The target was the putative endoribonuclease MazF from Actinomycetes.

Target sequence: MNRGEIWTVAGGVYAGKPRPAVIVQDDLFDATRSVTVAPMTSALLDAPLMRIRIAGRDGRLSGLDHDSDVMIDKLTTVRRSNVHARVGRLTAEQVVEVERAMMAFLGLAR

Starting antibody Fv, numbered sequentially along each chain: VH: QVQLQESGPGLVKPSETLSLTCAVSGHSIVSSYRWGWIRQPPGRGLEWIGSILYEGPTFTNPSLKSRATISVDTSKNQFSLKLNSVTAADTAVYYCARIRGVELSMEYWGQGTLVTVSS VL: DIQLTQSPSFLSASVGDRVTIICRASQGIIMALAWYQQKPGKAPKLLIYAADDLQSGVPSRFSGSGSGTEFTLTISSLQPEDFATYYCQQYLNNLLTFGQGTKVEIK

Predicted starting complex, target first:
């Protein structure tokens, strides 16, 4: 489980059906009991810096059935035991977009 | 529309290798889906053999992991199963399937091919 | 390794009956469960995914429910084309498993 990978999350705050999420936590912190993720949704919203679109072409690495947004405004920390199946991964370019968006959203890009 | 078709020998001798190919049409095998093999002995239930992500790991039923290999041929838009050291217990109808990336369910199936392991 | 046990193994019913099939998991799988229908000589057909989501093109008389370790497939009014074998399948992690099947026969 590494930063930029997409995994299913279910249980805890994701009670019910498995949902895809991007691992956004740095690999340096791989021994924590919990991991911080950015949830993904197929309920697309055109909101730059809060939503990073993973389109069908780029979705070949993502493992996703449909175009999806990475939800920068919904960063969530979950137990590692609630992270279940590997779906895919982001491209290096997409990881940079997510990083930039998180810095902007959290006010760290100044 | 997606179609999957299994092909390979219908008869395999004990101790030899069972080798099957699944031809995929109407969709690229270089995609976000998993590609899987499932078998069903005559009169018995379904058993998942394994699946492969195009640019990712292979997952295999632990009971078959030492004998089963799944691979992809992108130039032919096909994926394959090899099962080593077969016995009569490996006699079954073999299905290939396209597996969704999140719900990991078998949305599309091939028609199945019977493989008989016999002298 | 997650084992699935279906009950009953065989069920005899008449057209118009309400049919209920149960799938029990050896450990919690949340809602990561699918149901399939298989007729003799045919490949299985996906009916339900995510425990209660109906696959496109599947008649609304089919429904699923449950979470955790116990799941139910219901056919509200059995039709002649519904006499088949039904399988549950879990997909919580990367290692998939099927239940042993439930054969629904004409009474």
């Amino acid at each position: 489980m590494n930063r930029g990978e997409i995994w299913t999350v279910a249980g805890g705050v994701y009670a019910g059906k498995p949902r895809p999420a991007v691992i956004v936590q740095d690999d340096l912190f791989d021994a924590t009991r919990s991991v911080t993720v950015a949830p993904m949704t197929s309920a697309l919203l055109d909101a730059p810096l809060m939503r990073i679109r993973i389109a069908g072409r780029d979705g070949r690495l993502s493992g996703l059935d449909h175009d999806s947004d990475v939800m920068i405004d919904k960063l969530t920390t979950v137990r590692r035991s609630n992270v279940h199946a590997r779906v895919g991964r982001l491209t290096a370019e997409q990881v940079v977009e997510v990083e930039r968006a998180m810095m902007a959203f959290l006010g760290l890009a100044r | 529309q997606v179609q999957l078709q299994e092909s390979g020998p219908g008869l395999v001798k004990p101790s030899e290798t069972l080798s099957l190919t699944c031809a995929v049409s109407g969709h690229s095998i270089v995609s976000s889906y998993r590609w899987g093999w499932i078998r069903q002995p005559p009169g018995r239930g379904l058993e998942w053999i394994g699946s492969i992500l195009y640019e990712g790991p292979t997952f295999t039923n632990p009971s078959l992991k030492s004998r089963a290999t799944i691979s992809v041929d992108t130039s032919k838009n096909q994926f394959s199963l090899k099962l080593n050291s077969v016995t009569a217990a490996d006699t079954a109808v073999y299905y290939c399937a396209r597996i969704r990336g999140v719900e990991l369910s078998m949305e599309y199936w091939g028609q199945g091919t019977l493989v008989t392991v016999s002298s | 390794d997650i084992q699935l046990t279906q009950s009953p193994s065989f069920l005899s019913a008449s057209v118009g009956d309400r049919v209920t099939i149960i799938c029990r998991a050896s450990q919690g799988i949340i809602m990561a469960l699918a149901w399939y229908q298989q007729k003799p000589g045919k490949a299985p057909k996906l009916l339900i995914y995510a425990a209660d989501d109906l696959q496109s093109g599947v008649p609304s008389r089919f429904s699923g429910s449950g979470s955790g370790t116990e799941f139910t497939l219901t056919i509200s009014s059995l039709q002649p084309e519904d006499f088949a074998t039904y399988y549950c399948q879990q997909y919580l992690n990367n290692l998939l498993t099927f239940g042993q099947g439930t054969k629904v026969e004409i009474k």

All structures and changes in binding described here were predicted, not measured.

The first round made light-chain M31->S + A50->D. Both original residues lay against the target's K17, and M31 also touched G16. The pair made predicted binding much weaker. No reliable pose emerged, but shortening the methionine may have removed a useful surface, or the aspartate may have fitted poorly beside the lysine.

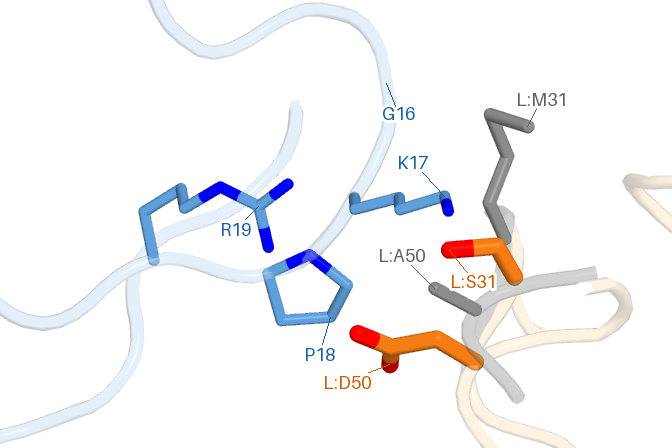
Light-chain M31->S + A50->D beside target G16, K17, P18 and R19, with old side chains in gray, new ones in orange and target residues in blue. Dashes in these pictures mark polar contacts in a single prediction; the text goes by what most predictions agree on, which may be fewer bonds.

Next came heavy-chain V30->P + light-chain L92->I. V30 had no lasting contact, while L92 rested on the target's H84. In the model, this binder performed about like the parent, which was retained. The proline only grazed target R60, and isoleucine kept the H84 contact, suggesting that either hydrophobic side chain could serve there.

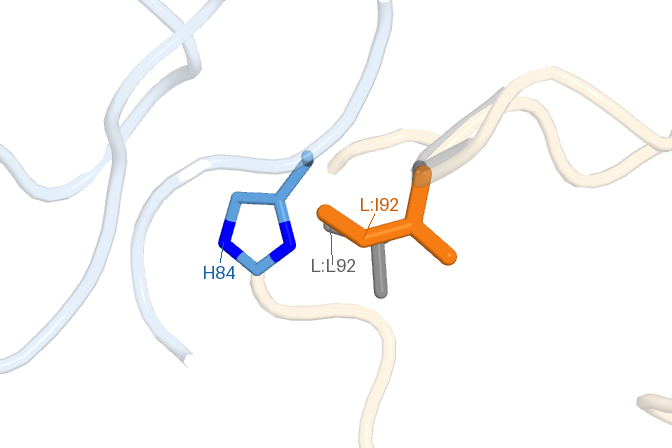
Light-chain L92->I next to target H84.

Round three made heavy-chain S28->G + R100->M. S28 had no regular partner, and R100 brushed the target's D65. The substitutions sharply reduced predicted affinity, and the complex could not be modelled with confidence. Losing a positive charge near D65 may have mattered, as could the added flexibility of glycine.

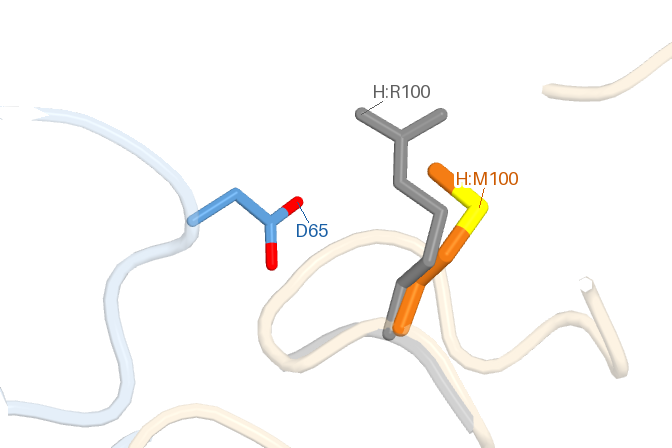
Heavy-chain R100->M near target D65, laid onto the parent's pose.

Heavy-chain R100->G + light-chain A50->E changed the arginine near target D65 and the alanine against target K17. Here the edits greatly lowered computed binding, again leaving no dependable pose. An acid beside a lysine sounds attractive, but both acids tried at light-chain position 50 had now accompanied large losses. Space may have been tight, although neither was tested alone.

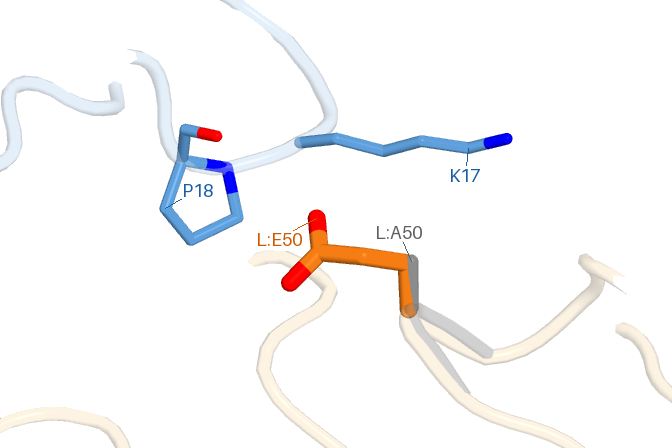
Light-chain A50->E beside target K17 and P18, laid onto the parent's pose.

Round five paired heavy-chain E55->G + light-chain I30->V. E55 lay against the target's L61, and I30 against A10 and G16. Following these edits, the binder was predicted to bind more strongly and became the parent. The glycine just reached target R89, valine preserved both isoleucine contacts, and light-chain A32 gained contact with target P18. Trimming the side chains may have let the loops settle closer, or usefully removed a charge from a hydrophobic neighbor.

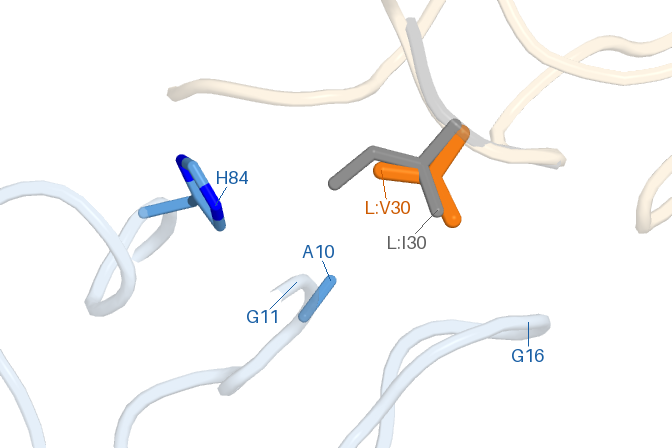
Light-chain I30->V among target A10, G11, G16 and H84.

Heavy-chain E103->S + light-chain Q55->E followed. E103 sat near the target's D65, another negative charge, while Q55 had no consistent contact. The pair made modelled binding stronger and was carried forward. Neither new residue held a contact with the target. Relief of repulsion from D65 was the likeliest explanation, though the edits were not separated.

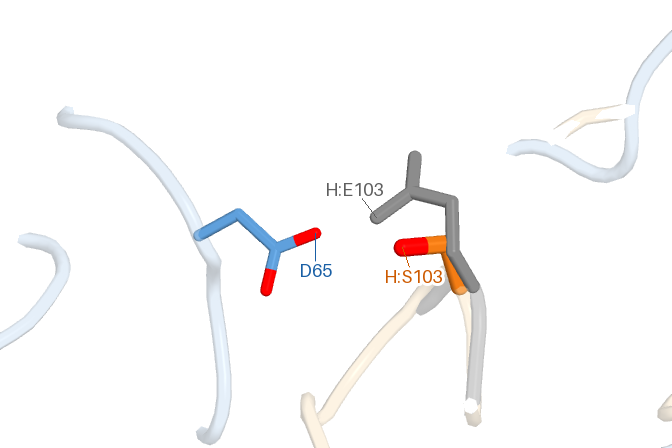
Heavy-chain E103->S near target D65.

Round seven made heavy-chain H27->S + G101->M. H27 rested on the target's D58, and G101 skimmed G63, D65, R86 and V87. This binder fell far short of the parent in the predictions. Methionine pressed against G63 and V87, but serine lost D58. Heavy-chain V102 also lost target P20, and light-chain V30 lost P18. A bulky residue in the glycine's place may have displaced its neighbors.

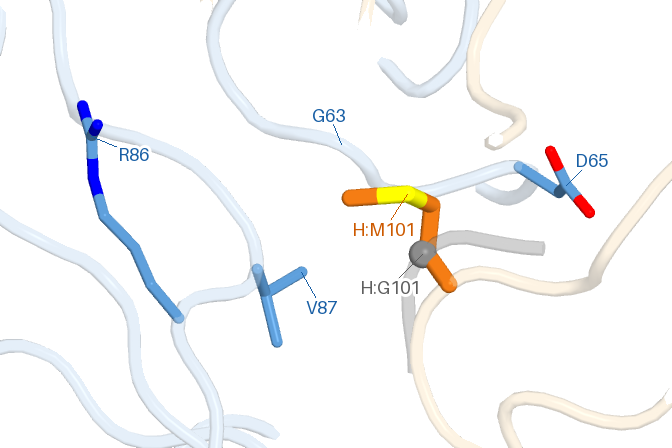
Heavy-chain G101->M among target G63, D65, R86 and V87.

In heavy-chain L53->F + light-chain D53->Y, the leucine had been lying against target R86 and the aspartate forming a salt bridge with K17. The substitutions cut predicted affinity steeply. With no trustworthy pose the cause was uncertain, but tyrosine could not supply the lost charge, and either ring might have crowded the interface.

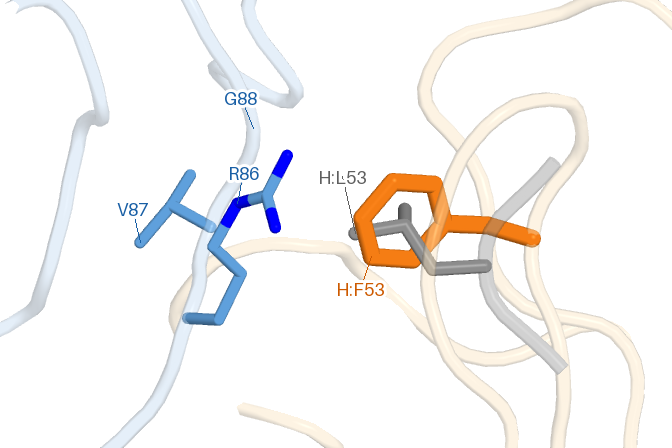
Heavy-chain L53->F beside target R86, V87 and G88, laid onto the parent's pose.

Round nine combined heavy-chain S31->E + light-chain L92->G. S31 lightly touched the target's G59 and R60, and L92 leaned on H84. Here the edits lowered computed binding. The glutamate met target R57 and heavy-chain P57 reached R86, but glycine hardly reached H84, and light-chain V30 and A32 both lost P18. Removing the leucine may have loosened the light chain's hold.

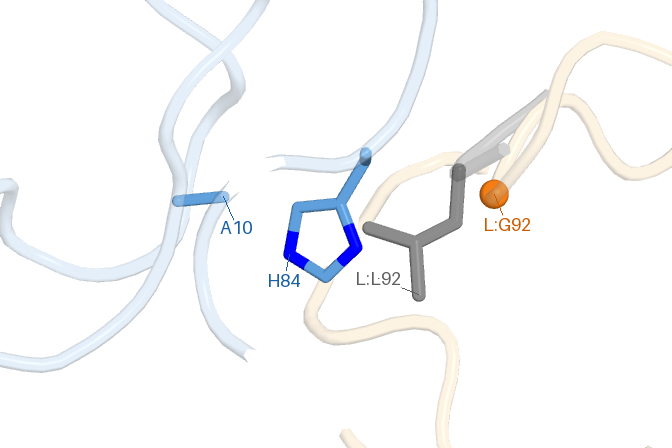
Light-chain L92->G near target A10 and H84.

Heavy-chain G56->S + light-chain D52->H replaced a glycine with no stable contact and another aspartate bridged to target K17. Afterward, the binder was expected to bind far more weakly. Serine grazed target R86, histidine held no contact, and light-chain V30 lost P18. Heavy-chain S32 and V102 gained hydrogen bonds to target R57 and D65, respectively, but these apparently could not offset losses that included the salt bridge.

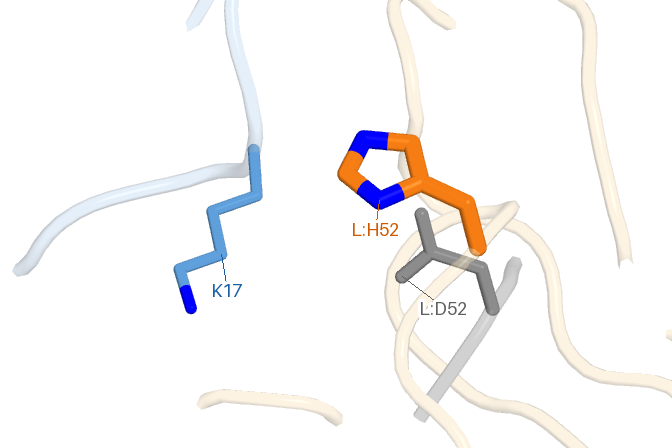
Light-chain D52->H near target K17.

Round eleven made heavy-chain R34->Q + light-chain D53->S. R34 hydrogen-bonded to the backbone of target R86, while D53 paired with K17. The edits made predicted binding weaker. Glutamine only brushed R86, serine hydrogen-bonded to K17, and heavy-chain S32 gained a bond to the backbone of target L64. Serine probably replaced the salt bridge only in part, and glutamine may have lacked arginine's reach.

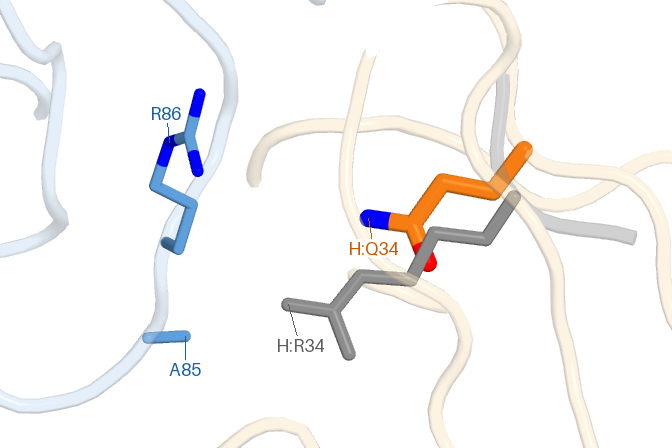
Heavy-chain R34->Q beside target A85 and R86.

Heavy-chain H27->N + R100->N altered the histidine on target D58 and the arginine at the edge of D65. In the model, this binder badly underperformed the parent and had no credible pose. All three replacements of R100 had now accompanied large losses, as had both replacements of H27. R100 may have supported its loop or complemented D65, but each replacement came with another edit.

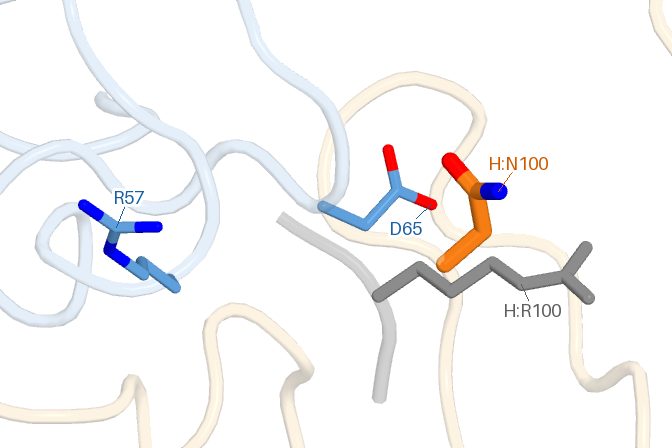
Heavy-chain R100->N near target R57 and D65.

Round thirteen made heavy-chain S32->D + light-chain V30->I. S32 shared a backbone hydrogen bond with target R60 and nestled against G63, while V30 touched A10 and P18. The substitutions greatly reduced predicted affinity. Aspartate lay against target S62 instead, and isoleucine touched A10 and G16. Since isoleucine had made those same contacts in the starting design, suspicion fell more on the aspartate, perhaps too large or too charged to sit against the target's backbone.

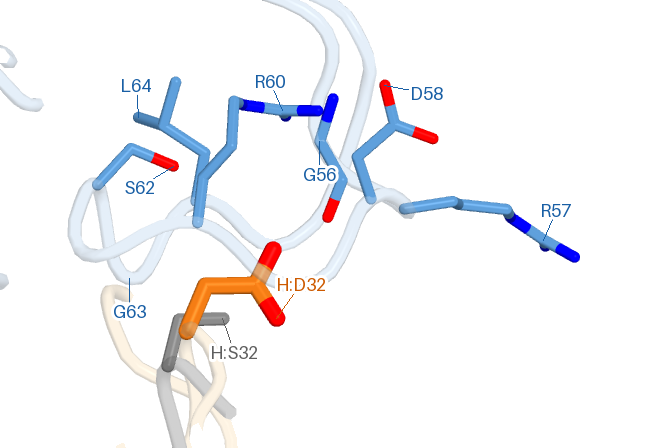
Heavy-chain S32->D among target G56, R57, D58, R60, S62, G63 and L64.

Heavy-chain E107->Q + light-chain D53->Y changed one acid without a persistent contact and one bridged to target K17. Here the edits drastically lowered computed binding, and no convincing pose was found. Tyrosine had now fared this way with two different partners, and the serine variant had also lost ground, which suggested that the aspartate's charge mattered.

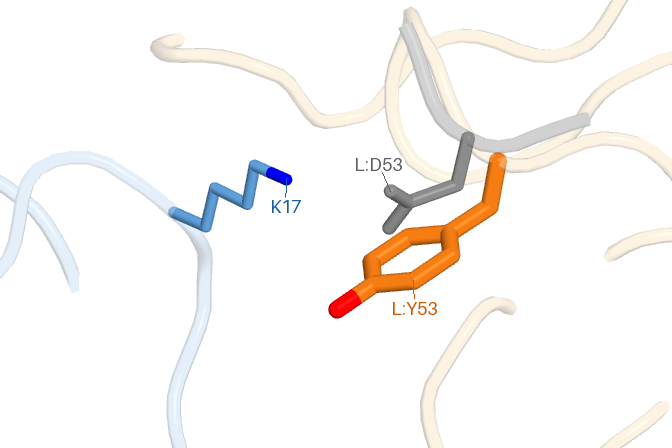
Light-chain D53->Y near target K17.

Round fifteen made heavy-chain S31->T + G56->D. S31 skimmed the target's G59 and R60, and G56 had no firm contact. Following these edits, the binder was predicted to bind more strongly and became the parent. Threonine only grazed R60, but aspartate lay against R86 and formed a salt bridge with it. Heavy-chain F59 also met R86, and heavy-chain S32 and R34 gained hydrogen bonds to the backbones of target L64 and V87, respectively, although light-chain V30 lost P18. The new charge pair, which serine at position 56 could not offer, was the likeliest contributor.

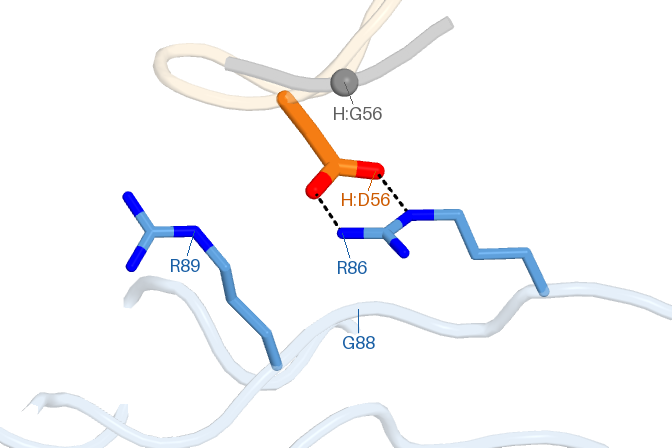
Heavy-chain G56->D beside target R86, G88 and R89.

Heavy-chain T31->Y + L104->R replaced residues that lightly touched target R60 and A85, respectively. The pair left modelled binding about the same, so the parent stayed. Tyrosine lay against R57 and R60 and hydrogen-bonded to R57, arginine bonded to the backbone of R86, and heavy-chain Y33 met target D65. However, heavy-chain S32 lost G63 and light-chain N94 lost its packing against R86, so gains and losses may have cancelled.

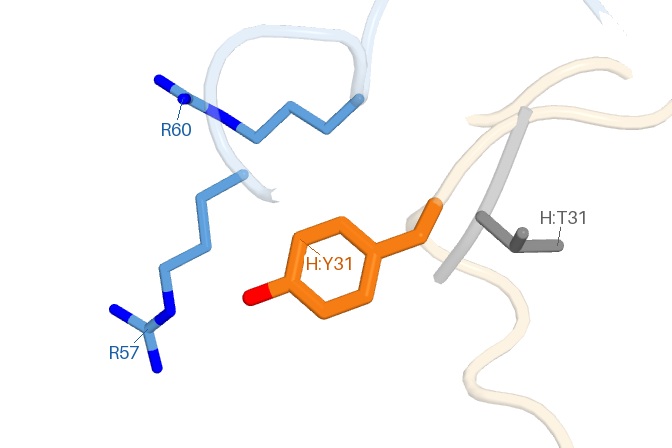
Heavy-chain T31->Y beside target R57 and R60.

The best design came from round fifteen and carried heavy-chain S31->T + E55->G + G56->D + E103->S, with light-chain I30->V + Q55->E. Its interface was confidently modelled, and its predicted binding was far stronger than that of the starting antibody.

Final sequence: VH: QVQLQESGPGLVKPSETLSLTCAVSGHSIVTSYRWGWIRQPPGRGLEWIGSILYGDPTFTNPSLKSRATISVDTSKNQFSLKLNSVTAADTAVYYCARIRGVSLSMEYWGQGTLVTVSS VL: DIQLTQSPSFLSASVGDRVTIICRASQGIVMALAWYQQKPGKAPKLLIYAADDLESGVPSRFSGSGSGTEFTLTISSLQPEDFATYYCQQYLNNLLTFGQGTKVEIK

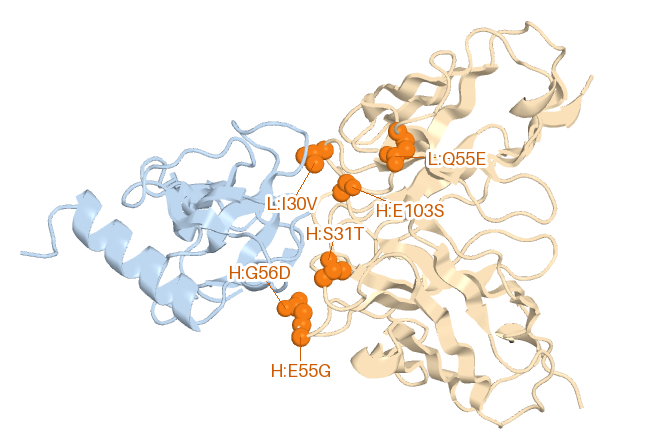
The final complex, with the target in pale blue, the binder in pale orange and side chains that differ from the start as orange spheres.

Although the paired edits left individual contributions uncertain, the predictions favored acids facing two of the target's basic residues: light-chain D52 and D53 at K17, and heavy-chain D56 at R86. Target R86 also drew packing from heavy-chain F59 and backbone hydrogen bonds from heavy-chain R34 and light-chain N94. Near target D65, they favored keeping heavy-chain R100 and placing a neutral residue at heavy-chain position 103.

Elsewhere, the models preferred small residues at heavy-chain S32 and G101, close to the target's G63 to D65 stretch. Hydrophobic side chains suited light-chain V30, M31, A32 and A50 along target A10 and G16 to P18, light-chain position 92 on H84, and heavy-chain V102 on P20 and V87. The predictions argued against removing the K17 salt bridges, replacing heavy-chain H27 or R100, enlarging heavy-chain G101, or putting acids at light-chain position 50 or heavy-chain position 32.